# A nanobody interface on a Ponticaulis response regulator

A helical phenylalanine, set between an acidic loop and an arginine, marked the binding site on this Ponticaulis response regulator, of which the sequence may represent a single domain.

Target sequence: MTVNACLLIVDDDSFDTRFISNAIRKADDSIQLEFARDGADAIKRLEDGPRPKIILTDLNMPRMNGHELIRRLRDHKDWKKIPTIVLSTSTDQKDVDLSYEFHANAYLSKPDNLSGYDEIGAFIKSFWLEHVRLPS

Starting nanobody (VHH): QVQLQESGGGLVQAGGSLRLSCAASGYTVSTGSTGWYRQAPGKEREFVAAITKGGRKKYADSVKGRFTISRDNAKNTVYLQMNSLKPEDTAVYYCAADTGSRYGGFYWGQGTQVTVSS

Modelled complex:
Amino acid sequence: MTVNACLLIVDDDSFDTRFISNAIRKADDSIQLEFARDGADAIKRLEDGPRPKIILTDLNMPRMNGHELIRRLRDHKDWKKIPTIVLSTSTDQKDVDLSYEFHANAYLSKPDNLSGYDEIGAFIKSFWLEHVRLPS
Amino acid sequence: QVQLQESGGGLVQAGGSLRLSCAASGYTVSTGSTGWYRQAPGKEREFVAAITKGGRKKYADSVKGRFTISRDNAKNTVYLQMNSLKPEDTAVYYCAADTGSRYGGFYWGQGTQVTVSS
């Protein structure tokens, strides 16, 4: 059985990437994490490697932002089913609404502190990885 | 060449205050993410505070409400105002700047010692 990347994290900020990756590893250090710095990098990773089970993406990124990434995923025959969760600093309702219009599965706000990230890490483990039936 | 020079450390009594500075050269703080980590003897380096390129601020839970990060873009400098200091804040404080590399990572300063006496 081939072990695929469990979670692809798409974010252009190293502090935020470190916060969320540490939180997920704290919840379960067996979870496989892969990283991309923007939507274009994420697309290249999807073309070149095995499909992740879940994508966690920021919105504001260079080259290809998170909304464009989600649109590309949903238009793709092989990637359209990948659960995609937005993790963004934006609380603007327009960003939220546009994300759901492009069929994001959830929209989460980046917290101001590390315990908020720990809660998100625990939530991703318990809800998305333990209870949700993920597409094949 | 990126250089991060910390200053402002020292010895202070519990309850006191210090302001750390991180002066950057070869790196523009207004277009990058910069922050502070600290390392006490025998412990791993731990996150303290960061200010992102968009100006958003993040804090470790142990310092939230007591520490304030800020930056002065004209001086290309990031500050950490540390109030209500406790002995457990004793550590070497390092400035960290996001490299912007595809693989992530930070440029690091040499560190400045903060010692809080009880």

Both chains were numbered sequentially, without an antibody numbering scheme. All structures were modeled, and all effects on binding are computed estimates that have not been tested experimentally.

The phenylalanine, target Phe15, was surrounded by binder Ser33, Tyr37, Phe47, Ala50 and Phe106. The binder's CDR2 loop ran from target Asp12 toward Asp112, while CDR3 faced target Ser14, Arg18 and Arg37. Every substitution below was made in the binder, and each variant was built from and compared with the best design so far.

## The surroundings of target Phe15

The CDR3 substitutions p.Arg102Asp, p.Gly105Leu and p.Phe106Tyr appeared to impair predicted binding. Binder Arg102 had packed against target Arg37 and formed a salt bridge with Asp41, whereas aspartate held no lasting contact. Leu105 only grazed target Ser14, and Tyr106 kept the phenylalanine's packing on target Ser14, Phe15 and Arg18. The charge reversal was a plausible cause, though it was not tested alone.

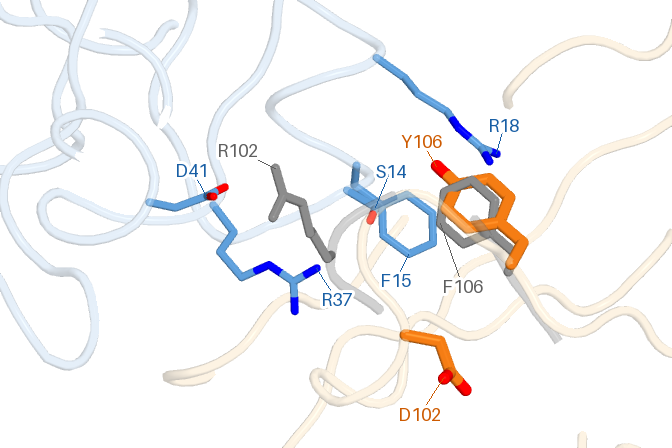
The p.Phe106Tyr and p.Arg102Asp substitutions near target Ser14, Phe15, Arg18, Arg37 and Asp41, with old side chains in gray, new ones in orange and target residues in blue. Here and below, any dashes link polar atoms that lie close in one sampled model; the discussion ignores those that don't recur across predictions.

For p.Gly35Ala (CDR1), p.Tyr59Glu (CDR2) and p.Phe106Tyr, predicted binding deteriorated sharply, and no reliable complex emerged. Binder Gly35 had lain at the edge of target Phe15, and Tyr59 had hydrogen-bonded to target Asp112, backbone to backbone. An added methyl group may have crowded the ring, or glutamate may have been repelled by the aspartate.

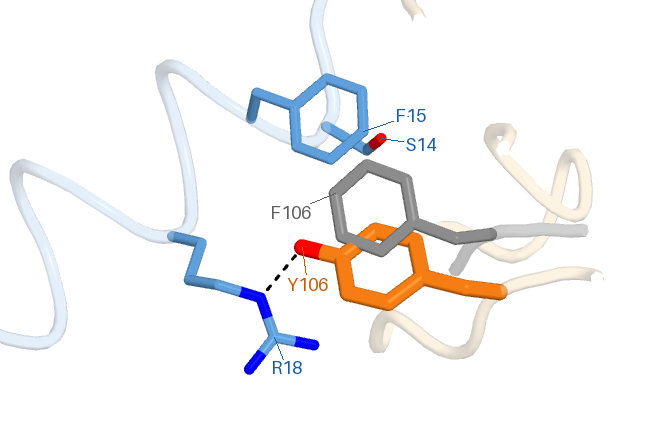
The p.Phe106Tyr substitution with target Ser14, Phe15 and Arg18.

With p.Arg56Asn (CDR2) and p.Asp98Leu (CDR3), modeled engagement likely remained steady. Binder Asn56 packed on target Thr89, as arginine had. Leu98 gave up the aspartate's hydrogen bonds to target Ser14, but packed on Ser14 and Phe15 and removed a negative charge near target Asp13. These effects may have canceled, and the starting design was kept.

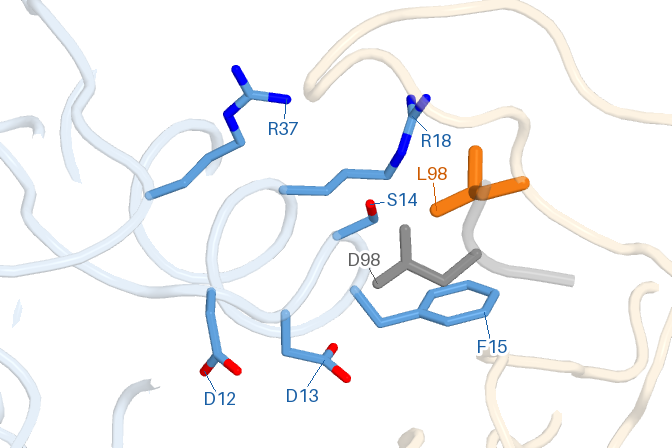
The p.Asp98Leu substitution among target Asp12, Asp13, Ser14 and Phe15.

What p.Ala50Thr (CDR2), p.Gly100Gln and p.Gly105Leu (both CDR3) did to predicted binding was essentially nothing. Binder Thr50 packed on target Phe15 like the alanine before it, suggesting room for a slightly larger side chain. Gln100 and Leu105 remained peripheral, like the glycines they replaced. None was carried forward.

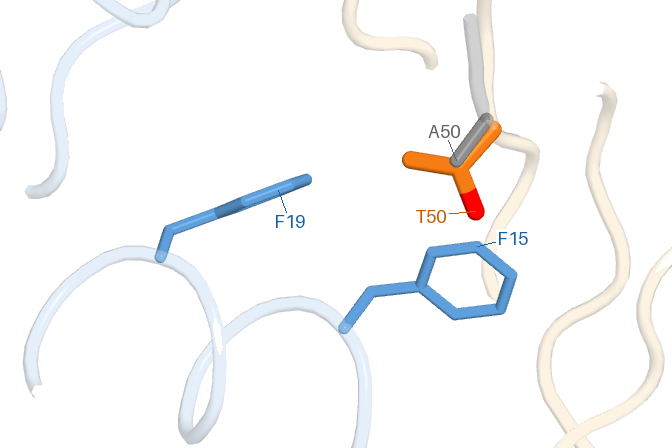
The p.Ala50Thr substitution beside target Phe15 and Phe19.

The variant with p.Ser33Ile (CDR1), p.Thr52Ser (CDR2) and p.Asp98Arg was predicted to be far worse and had no dependable pose. Binder Ser33 had hydrogen-bonded to target Asp13 while touching Phe15, a dual role that isoleucine could not fill. Thr52 had only brushed target Asp13. Arginine at 98 also put a long cation where a short acid had bonded to target Ser14, so the cause remained open.

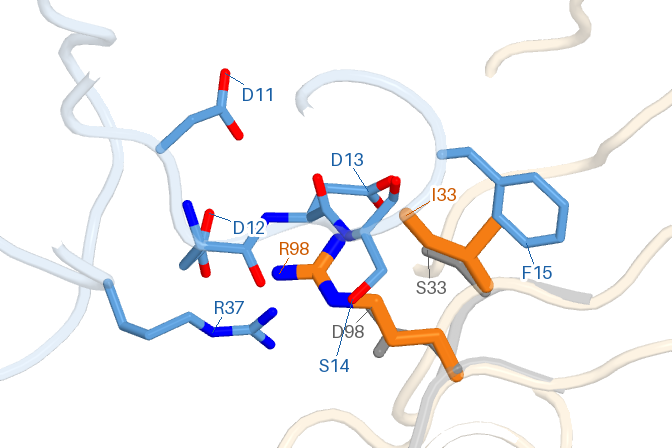
The p.Asp98Arg and p.Ser33Ile substitutions, laid onto the earlier design's pose, near target Asp13, Ser14, Phe15 and Arg37.

The pair p.Arg56Asn and p.Phe106Val appeared to weaken modeled binding. Binder Asn56 added a hydrogen bond to target Thr89, but Val106 lost Phe15 and scarcely reached Ser14 and Arg18. Binder Phe47 also lost its packing on target Phe15. Valine was probably too short to cover the helix as the ring had.

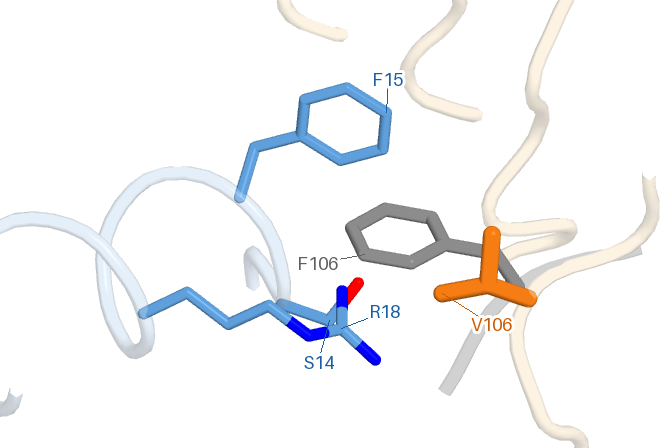
The p.Phe106Val substitution facing target Ser14, Phe15 and Arg18.

## The charged rim from target Asp12 to Asp112

For p.Lys57Thr and p.Lys58Arg in CDR2, together with p.Gly100Arg, predicted binding improved. Binder Lys58 had formed a salt bridge with target Asp16 and a hydrogen bond with Tyr117. Arg58 lost that hydrogen bond and the packing on target Asp112, but bridged to both Asp13 and Asp16 while still packing on Phe19. Binder Arg56 also paired with target Asp16.

Binder Thr57 and Arg100 stayed marginal, near target Asp112 and Arg37 respectively. Arginine's broad guanidinium group plausibly suited the clustered acids around position 58, although its effect was not isolated. This variant became the best design so far.

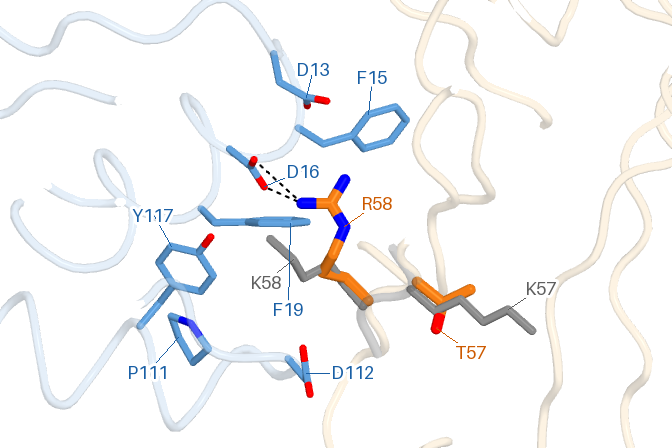
The p.Lys58Arg and p.Lys57Thr substitutions near target Asp13, Asp16, Phe19, Asp112 and Tyr117.

With p.Asp98Lys and p.Ser101Asn in CDR3, predicted engagement likely faded severely, leaving no trustworthy pose. In the parent design, binder Asp98 had bonded to target Ser14 and formed a salt bridge with Arg37, to which the backbone of binder Ser101 also bonded. Lysine would have turned that attraction into repulsion, which may have displaced the loop.

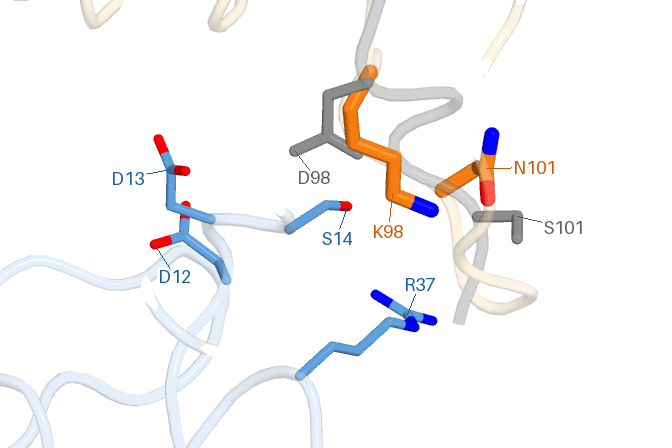
The p.Asp98Lys and p.Ser101Asn substitutions near target Asp13, Ser14 and Arg37.

The effect of p.Asp98Asn, p.Arg102Trp and p.Phe106Thr was to reduce predicted binding greatly, again without a credible complex. Binder Arg102 had by then been only loosely near target Arg37. Asn98 removed the charge that paired with that arginine, and Thr106 removed the ring covering target Phe15. Either change, or the bulky tryptophan, could have contributed.

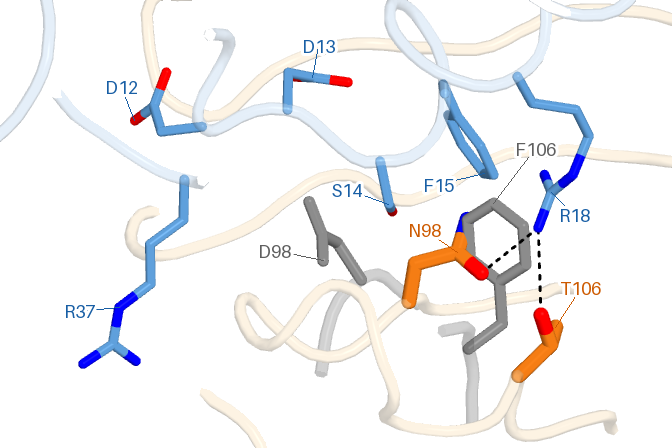
The p.Asp98Asn and p.Phe106Thr substitutions with target Ser14, Phe15, Arg18 and Arg37.

The variant carrying p.Arg56Asn and p.Gly105Ser was computed to be better. Binder Asn56 kept the packing on target Thr89 and lost the salt bridge to Asp16, but also removed a positive charge near target Lys110. Ser105 only skimmed target Ser14, to which the glycine backbone had bonded. The contacts did not clearly explain the gain, especially as binder Arg58 now lay near target Lys110. Both substitutions were carried forward.

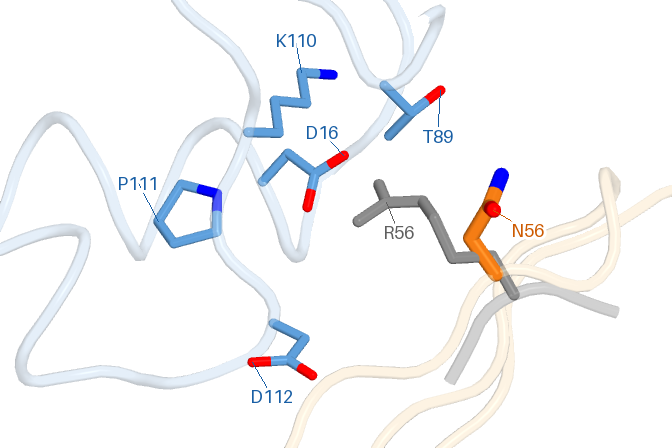
The p.Arg56Asn substitution near target Asp16, Thr89 and Lys110.

Together, p.Tyr59Thr, p.Asp98Trp and p.Tyr103Arg (CDR3) appeared to impair predicted binding severely, and no pose could be trusted. Binder Tyr59 had made backbone hydrogen bonds with target Asp112 and Leu114, and Tyr103 had packed on target Phe35, Ala36 and Arg37. Arg103 may have been repelled by target Arg37, and tryptophan may have been too large for the aspartate's place beside target Ser14.

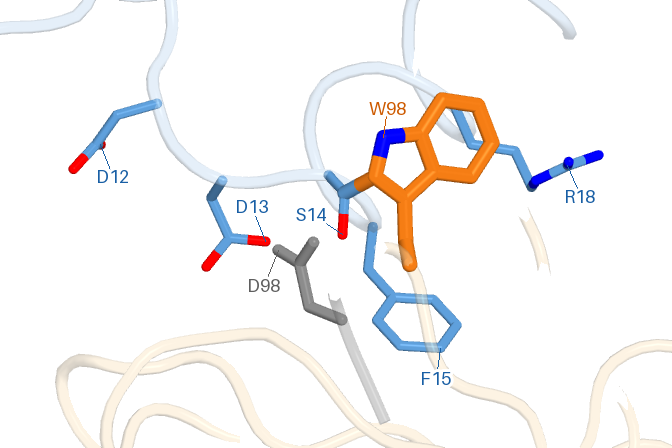
The p.Asp98Trp substitution beside target Asp13, Ser14, Phe15 and Arg18.

## The face between target Asp12 and Arg37

For p.Lys53Arg (CDR2), p.Gly104Tyr (CDR3) and p.Phe106Tyr, predicted binding improved. Binder Gly104 had offered only backbone hydrogen bonds, to target Ser14 and Arg18. Tyr104 kept the bond to Arg18, packed on target Ser14, Thr17, Phe35 and Arg37, and hydrogen-bonded to the backbone of Asp11 and Ala36. A ring tipped with a hydroxyl seemed well matched to this recess between helix and strands.

Binder Arg53 retained the lysine's salt bridge to target Asp12 and added a bond to the Asn60 backbone. Binder Arg100 now also paired with target Asp12, while Tyr106 preserved the earlier ring's packing. Tyr104 was the most visible change, but the gain belonged to the set, which became the best design so far.

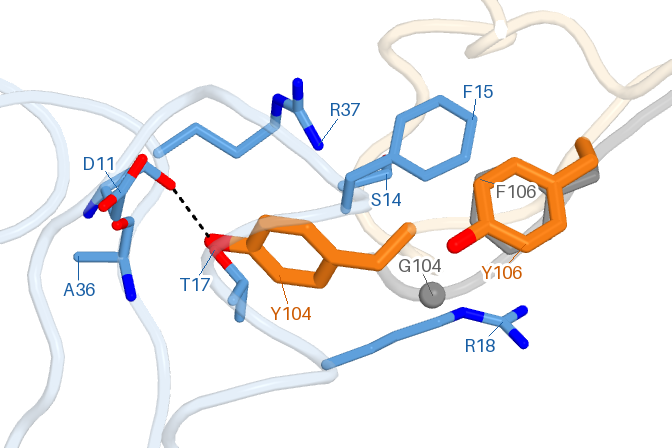
The p.Gly104Tyr and p.Phe106Tyr substitutions with target Asp11, Ser14, Phe15, Thr17, Arg18, Ala36 and Arg37.

With p.Arg100Tyr, p.Ser101Thr and p.Ser105Thr, modeled engagement likely faded. Binder Tyr100 packed on target Asp12 but could not replace the arginine's salt bridge. Thr101 lost the backbone bond to target Arg37, and Thr105 lost the serine's slight contacts. Packing against a carboxylate was probably a poor exchange for charge pairing.

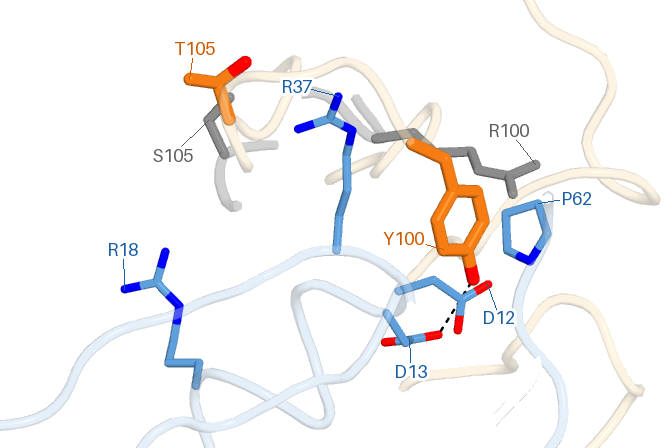
The p.Arg100Tyr and p.Ser105Thr substitutions near target Asp12, Arg18 and Arg37.

What p.Arg53Lys, p.Ser101Asn and p.Tyr106Leu did to predicted binding was reduce it. Binder Lys53 still paired with target Asp12 but lost the bond to Asn60, while Asn101 kept the backbone bond to Arg37. Leu106 reached target Phe15 and Arg18 but not Ser14, and binder Phe47 lost contact with Phe15. As with valine, an aliphatic side chain seemed to cover the helix less well.

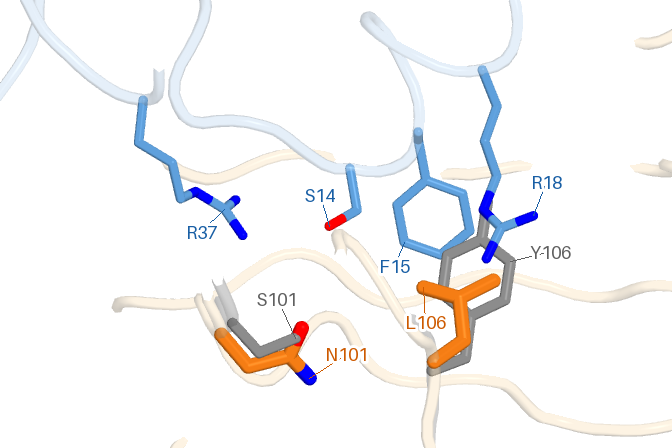
The p.Tyr106Leu and p.Ser101Asn substitutions with target Ser14, Phe15, Arg18 and Arg37.

## The target helix and its flanking loops

The variant with p.Tyr59Leu and p.Asp98Ser was predicted to be far worse. Binder Leu59 retained the backbone bonds to target Asp112 and Leu114. Ser98 still hydrogen-bonded to target Ser14, shifted its packing to Phe15 and removed the like charge near Asp13. The contacts did not account for so large a loss.

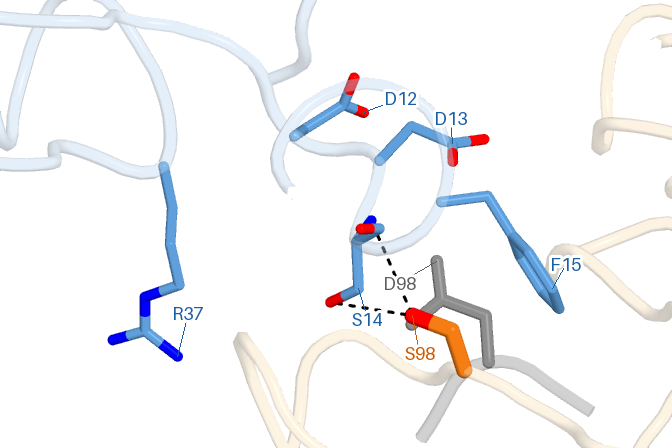
The p.Asp98Ser substitution near target Asp13, Ser14, Phe15 and Arg37.

The pair p.Arg100Pro and p.Tyr106Arg appeared to impair modeled binding greatly. Binder Pro100 lost the salt bridge to target Asp12 and may have constrained the loop. Arg106 packed on target Phe15 and Arg18 but lost Ser14 and placed its positive charge beside that of Arg18. Binder Asp98 and Tyr104 also lost bonds to the target backbone, suggesting a wider disturbance of CDR3.

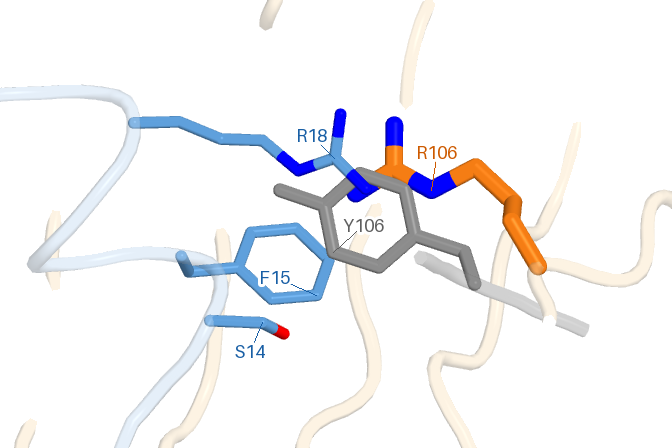
The p.Tyr106Arg substitution facing target Ser14, Phe15 and Arg18.

For p.Asn56Thr, p.Arg58Lys and p.Arg100Glu, predicted binding deteriorated. Binder Thr56 still packed on target Thr89. Lys58 hydrogen-bonded to target Tyr117 and the Pro111 backbone but lacked the arginine's salt bridge to Asp16, and Glu100 lost the pairing with Asp12. The new hydrogen bonds apparently did not make up for the lost ion pairs.

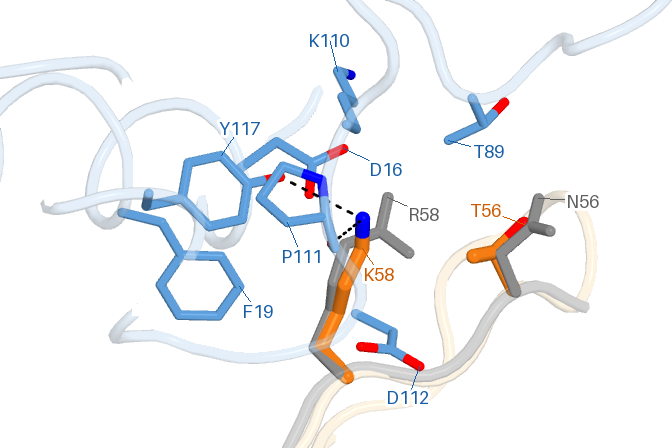
The p.Arg58Lys and p.Asn56Thr substitutions near target Asp16, Thr89, Pro111 and Tyr117.

With p.Tyr104Arg and p.Tyr106Lys, predicted engagement likely fell steeply. Binder Arg104 lost the tyrosine's packing and hydrogen bonds and was left near the like charge of target Arg18. Lys106 made no persistent contact, and binder Arg100 separated from target Asp12. Flexible cations seemed poor replacements for rings on a surface that already carried arginines.

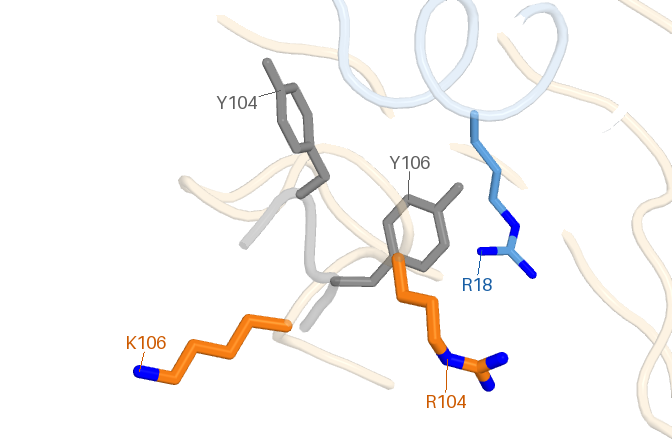
The p.Tyr104Arg and p.Tyr106Lys substitutions near target Arg18, with the old binder laid onto the new pose.

## The interface as a whole

The best design overall carried p.Lys53Arg, p.Arg56Asn, p.Lys57Thr, p.Lys58Arg, p.Gly100Arg, p.Gly104Tyr, p.Gly105Ser and p.Phe106Tyr. It was predicted to bind far better than the starting nanobody, and its interface was modeled with confidence.

Final sequence: QVQLQESGGGLVQAGGSLRLSCAASGYTVSTGSTGWYRQAPGKEREFVAAITRGGNTRYADSVKGRFTISRDNAKNTVYLQMNSLKPEDTAVYYCAADTRSRYYSYYWGQGTQVTVSS

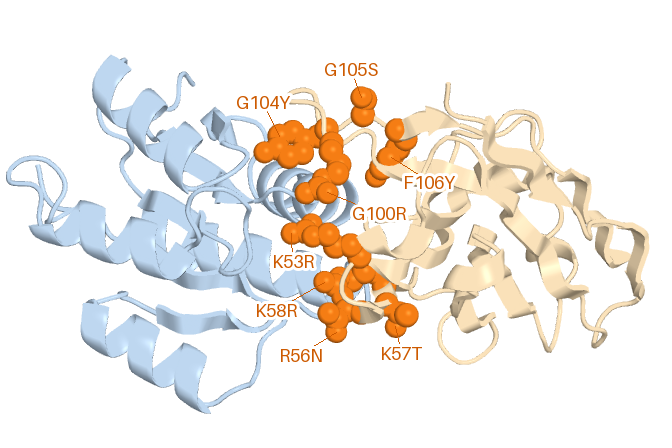
The whole final complex, with the target in pale blue, the binder in pale orange and side chains that differ from the start as orange spheres.

The predictions favored enclosing target Phe15 with small residues at binder positions 33 and 50 and aromatic rings at 37, 47 and 106, with either phenylalanine or tyrosine at 106. They also favored tyrosine at 104, reaching between the target's helix and strands. Arginines at binder 53, 58 and 100 suited target Asp12 and Asp16, and a neutral asparagine served at 56, near target Lys110. Binder Tyr59, Asp61 and Lys64 held the target stretch from Asp112 to Ser115 through backbone bonds, hydrogen bonds and a salt bridge.

Because substitutions always came in groups, the cautions apply to combinations. The predictions disfavored variants with a nonaromatic residue at 106, with cations at 104 or 106 beside target Arg18, or without the established salt bridges to target Asp12 and Asp16. Every variant that replaced binder Tyr59 fared far worse, as did every one that replaced Asp98 except the leucine variant, so the models favored leaving both in place.